# A nanobody against an Actinomycetes acyl-CoA thioesterase

The target is an acyl-CoA thioesterase from Actinomycetes.

Target sequence: MKGYEYRHVVGIEDTDLLGNVNYVNYVRWQGRAREMCMRDYAPDVAAGFSDGVRLLTVSCQCEYLRELTLFDEVVVRMGLGELGQTQMVMTFEYWRRLPEGEELVATGEQRVACVRAENGHMVPARIPESMRRLMDAVTAGRR

Starting nanobody, numbered sequentially rather than by an antibody scheme: QVQLQESGGGLVQPGGSLRLSCAASGTDVSINPMGWYRQAPGKERELVASISSFGSAAYAESVEGRFTISRDNVKNTLYLQMNSLKPEDTAMYYCRDYRSNSWGQGTQVTVSS

The structures, and the effect of each sequence change, are inferred by computation rather than measured.

## CDR2 and its surroundings

The first candidate changes phenylalanine 54 to tyrosine in the binder's CDR2, and it is predicted to bind far less strongly than the starting design, our initial template. Phe54 lies against target Lys2, Arg77, Met78, Gly79, Glu93 and Arg142. Tyrosine adds only a hydroxyl, yet the nanobody can no longer be placed reliably. Perhaps the loop, with its present sequence, cannot find that hydroxyl a partner. The template is unchanged.

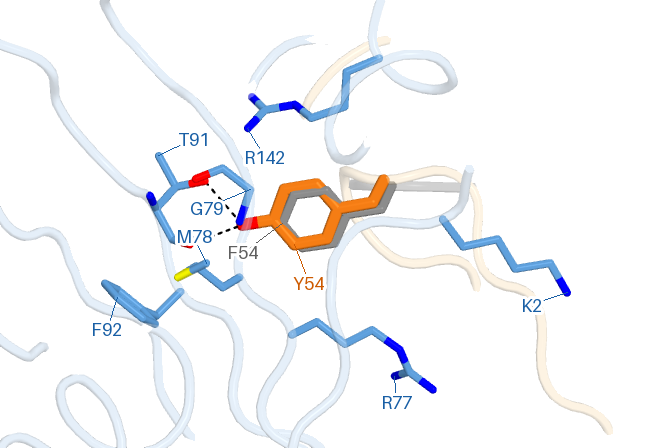
Phenylalanine 54 to tyrosine, with the old side chain in gray, the new one in orange, and target residues including Lys2, Arg77, Thr91 and Arg142 in blue. Each close-up shows one of several predicted models, with close polar atoms joined by dashes; the text counts only contacts that most of the models share.

The predicted effect of changing tyrosine 59 to isoleucine, at the end of CDR2, is strongly detrimental. Tyr59 only grazes target Pro99, Glu100 and Gly101, so its contacts do not explain why the candidate lacks a convincing binding mode. We keep the tyrosine.

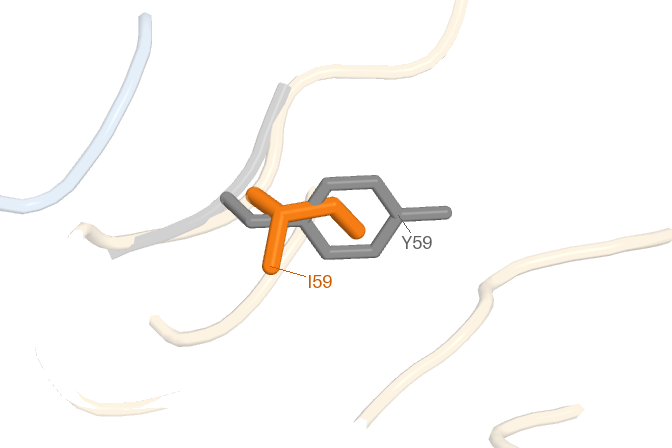
Tyrosine 59 to isoleucine, overlaid on the template's pose, with no target residue near enough to show.

Changing isoleucine 31 to glutamate in CDR1, together with alanine 58 to asparagine in CDR2, is expected to make binding much weaker. Binder Ile31 has no consistent contact, while Ala58 rests against target Gly101 and Glu102. Asparagine may fit poorly there, or the added negative charge may be unwelcome near an acidic surface. With no trustworthy complex and two changes at once, we cannot tell, and neither is kept.

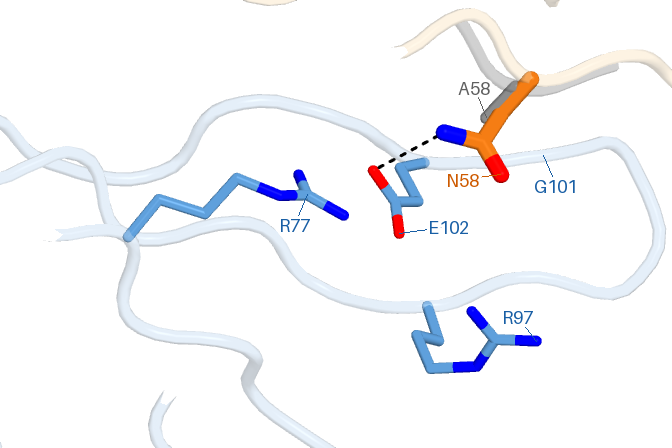
Alanine 58 to asparagine, with target Arg77, Arg97, Gly101 and Glu102.

## Around target Arg77

Serine 56 to aspartate, in CDR2, appears beneficial to predicted binding. The serine only brushes target Lys2, Glu5 and Arg77, whereas the aspartate lies against Arg77 and forms a salt bridge with it. The carboxylate also comes near target Glu5, but the ion pair presumably outweighs that repulsion. This candidate becomes the template.

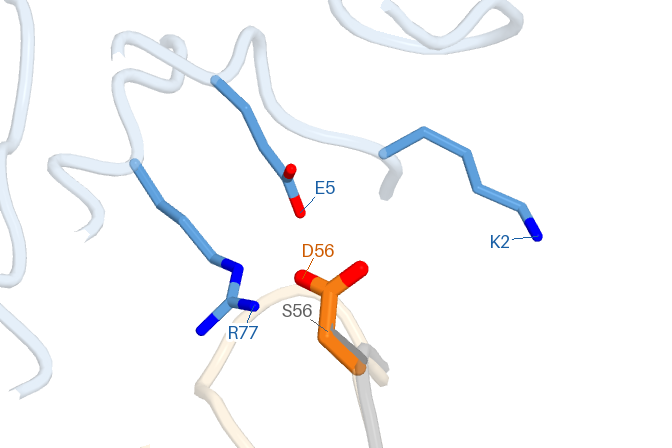
Serine 56 to aspartate, with target Lys2, Glu5 and Arg77.

Changing aspartate 56 to tyrosine, along with arginine 96 to histidine in CDR3, weakens modelled binding. Tyr56 leans on target Arg77 and Glu102 but cannot form the aspartate's salt bridge. Binder position 96 likewise trades a salt bridge with target Glu103 for a hydrogen bond to target Arg66. Elsewhere, binder Tyr98 and Arg99 pick up target Arg66 and Thr107 respectively, and binder Phe54 loses target Gly3. The new packing seems a poor exchange for the ion pairs, though the cost cannot be divided between the substitutions. The template stays.

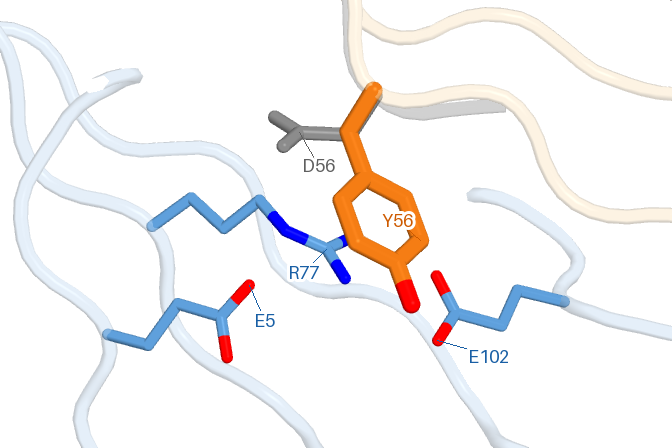
Aspartate 56 to tyrosine, with target Glu5, Arg77 and Glu102.

With phenylalanine 54 changed to tyrosine and aspartate 56 to asparagine, predicted binding improves. Tyr54 keeps most of the ring's packing and adds hydrogen bonds to the side chain and backbone of target Thr91. Asn56 gives up the salt bridge but still lies against target Arg77, hydrogen bonding to it and to the backbone of target Lys2. Being neutral, it also removes the like charge beside target Glu5.

This sequence differs from the first candidate only in having asparagine instead of serine at 56, so the tyrosine's fate evidently depends on its neighbor. Asn56 may hold the loop where the hydroxyl can be satisfied. Both substitutions enter the template.

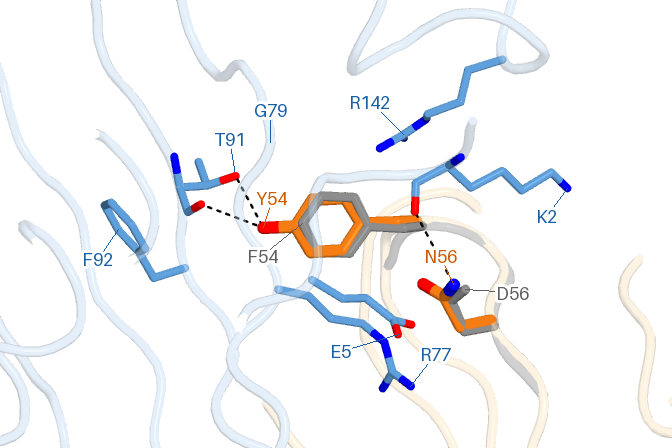
Phenylalanine 54 to tyrosine and aspartate 56 to asparagine, with target residues including Lys2, Glu5, Arg77 and Thr91.

## Along the CDR2 hairpin

The next candidate changes serine 50 to arginine and alanine 57 to leucine, and it is predicted to bind far less strongly than the template. Binder Ser50 tucks against target Trp95 and hydrogen bonds to the backbone of target Glu102, while Ala57 makes no lasting contact. No dependable complex emerges. Crowding by the long arginine is plausible, although the leucine is not tested separately, and both are dropped.

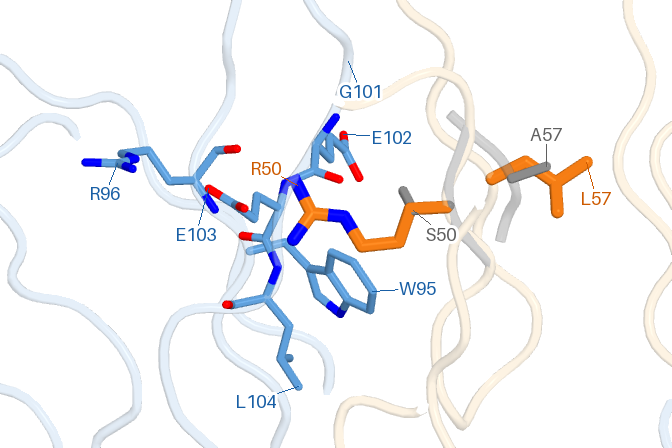
Serine 50 to arginine and alanine 57 to leucine, overlaid on the template's pose, with target residues including Trp95, Glu102 and Glu103.

The computed effect of changing serine 53 to glycine and alanine 58 to serine is favorable. Gly53 loses the side-chain hydrogen bond to target Glu93 but keeps the backbone one and adds another to target Arg142. Ser58 supplies a small polar group that bonds to the backbone of target Glu102.

The interface shifts as well. Binder Ile31 and Tyr54 now reach target Arg142, and Tyr54 also meets target Met78. Meanwhile binder Leu47 leaves target Glu100 and Glu102, and binder Glu61 loses its backbone bond to target Pro99. Either substitution could account for the gain, and both are carried forward.

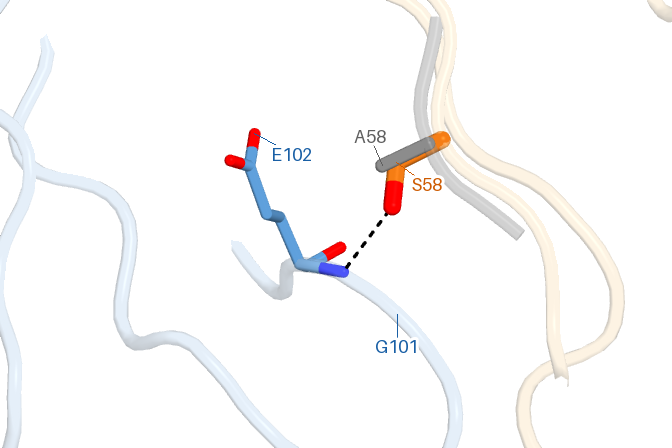
Alanine 58 to serine, with target Gly101 and Glu102.

The expected effect of changing isoleucine 51 to leucine and tyrosine 54 to glycine is that binding gets much weaker. Binder Ile51 scarcely meets target Trp95, but Tyr54 is extensively packed and hydrogen bonds to target Gly79 and Thr91. Removing its ring is the likelier reason that no clear binding mode remains, though the leucine may contribute. The template stands.

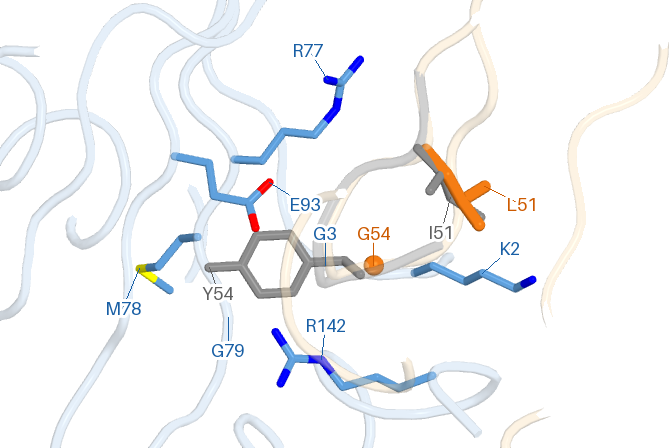
Tyrosine 54 to glycine and isoleucine 51 to leucine, with target residues including Lys2, Arg77, Gly79 and Glu93.

## Beside the target loop from Pro99 to Gly101

Tyrosine 59 to lysine, in CDR2, appears beneficial to modelled binding. Like the tyrosine, the lysine only skims target Glu100 and Gly101. Nearby, binder Leu47 regains target Glu100, and binder Glu61 recovers its backbone bond to target Pro99. A flexible, positive side chain may suit this acidic loop in a way that the branched, nonpolar isoleucine does not, but no salt bridge is seen. Lys59 joins the template.

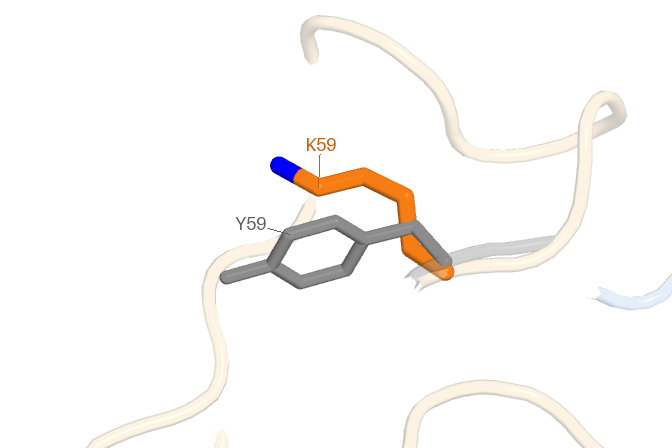
Tyrosine 59 to lysine, with no target residue near enough to show.

Changing the binder's serine 58 to threonine greatly weakens predicted binding. Threonine keeps the packing against target Gly101 and Glu102 and the bond to the Glu102 backbone, while the contacts just recovered by binder Leu47 and Glu61 disappear. The extra methyl may nudge the surfaces apart. However, those same contacts are lost in an earlier candidate that improves, so they do not fully explain the drop. Ser58 stays.

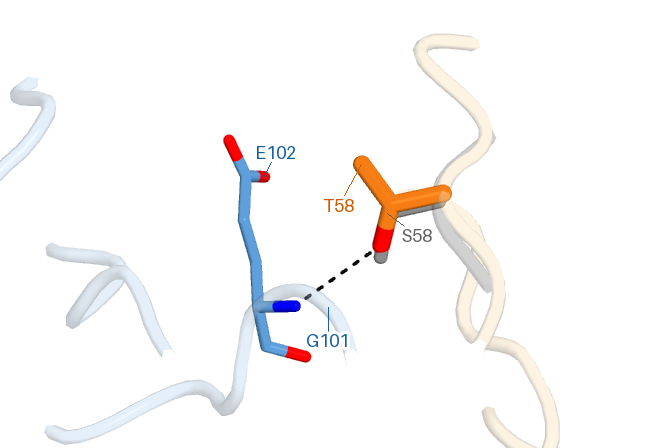
Serine 58 to threonine, with target Gly101 and Glu102.

## The CDR2 tip and target Trp95

With glycine 53 and tyrosine 54 both changed to asparagine, computed binding weakens sharply. In the template, the Gly53 backbone bonds to target Glu93 and Arg142, and the Tyr54 ring fills the adjoining site. Asparagine probably cannot replace that ring and may also crowd position 53, but there is no reliable complex to inspect. Neither is retained.

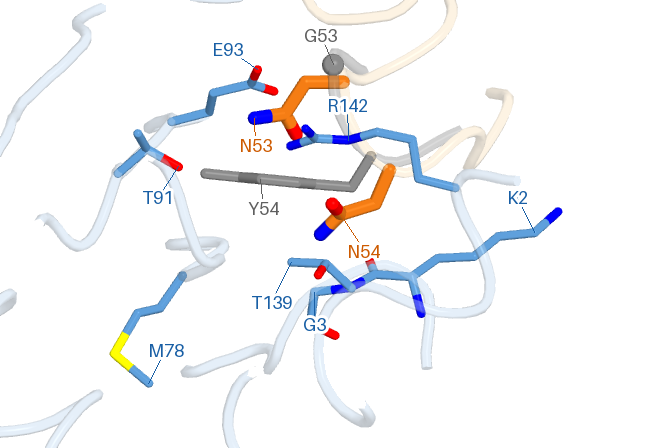
Glycine 53 and tyrosine 54 to asparagine, overlaid on the template's pose, with target residues including Thr91, Glu93 and Arg142.

A candidate changing glycine 53 to serine and glycine 55 to methionine is predicted to bind far less strongly than the template. Both glycines bond through their backbones, Gly55 to target Lys2, and the altered loop finds no convincing fit. Because earlier templates tolerate Ser53, suspicion falls on Met55, where the turn may need a conformation that favors glycine. Both glycines stay.

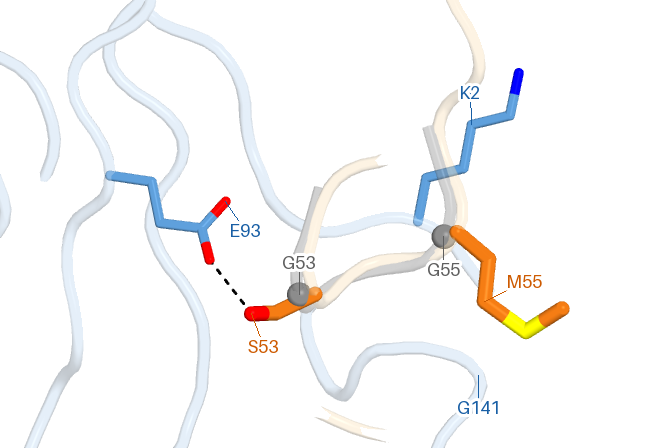
Glycine 53 to serine and glycine 55 to methionine, with target Lys2, Glu93 and Gly141.

The predicted effect of changing tyrosine 54 to aspartate is severely detrimental. This substitution alone leaves the nanobody without a well-defined placement. Target Lys2, Arg77 and Arg142 might seem to invite an acid, but aspartate lacks the ring's packing surface and reach, and would sit near target Glu93. The site appears to want aromatic bulk more than charge, and Tyr54 remains.

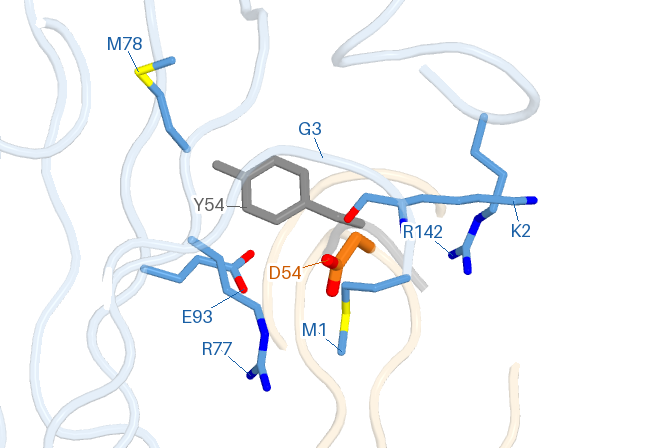
Tyrosine 54 to aspartate, with target residues including Lys2, Arg77, Glu93 and Arg142.

Changing serine 52 to valine in CDR2 and tyrosine 98 to leucine in CDR3 is expected to make binding much weaker. Both original residues rest on target Trp95, and Tyr98 also meets target Leu104. The candidate gives no credible complex, suggesting that hydrophobicity alone cannot replace their shapes, although either change could be responsible. Neither is adopted.

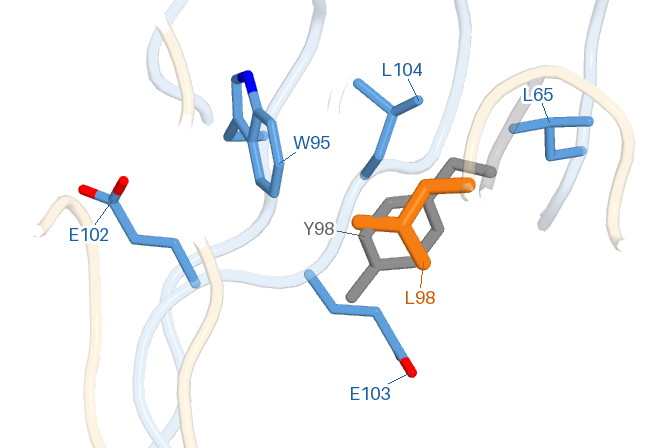
Tyrosine 98 to leucine, overlaid on the template's pose, with target residues including Leu65, Trp95 and Leu104.

## The interface as a whole

The best design is the template that acquires Lys59, and it is predicted to bind far better than the start. Its net substitutions all lie in CDR2: serine 53 to glycine, phenylalanine 54 to tyrosine, serine 56 to asparagine, alanine 58 to serine and tyrosine 59 to lysine.

Final sequence: QVQLQESGGGLVQPGGSLRLSCAASGTDVSINPMGWYRQAPGKERELVASISGYGNASKAESVEGRFTISRDNVKNTLYLQMNSLKPEDTAMYYCRDYRSNSWGQGTQVTVSS

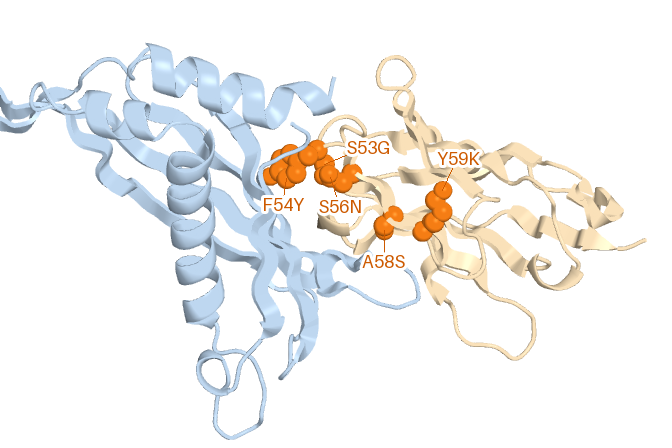
The final complex, with the target in pale blue, the binder in pale orange, and side chains that differ from the start as orange spheres.

The predictions favor an aromatic ring at binder position 54, ideally a tyrosine reaching target Thr91, provided Asn56 accompanies it to engage target Lys2 and Arg77. They favor glycines at 53 and 55, whose backbones bond to the target, a small unbranched residue at 58, and lysine at 59 near the acidic loop. The best model also keeps binder Pro33, Ser50, Ser52 and Tyr98 around target Trp95, with binder Tyr37 and Arg96 holding target Glu103, though none of these is tested alone.

They disfavor losing the ring at 54, pairing Tyr54 with Ser56, and placing threonine at 58 or isoleucine at 59. Less directly, since the evidence comes from paired substitutions, they argue against enlarging binder positions 50, 52 or 55, replacing Tyr98, or giving up the Arg96 salt bridge.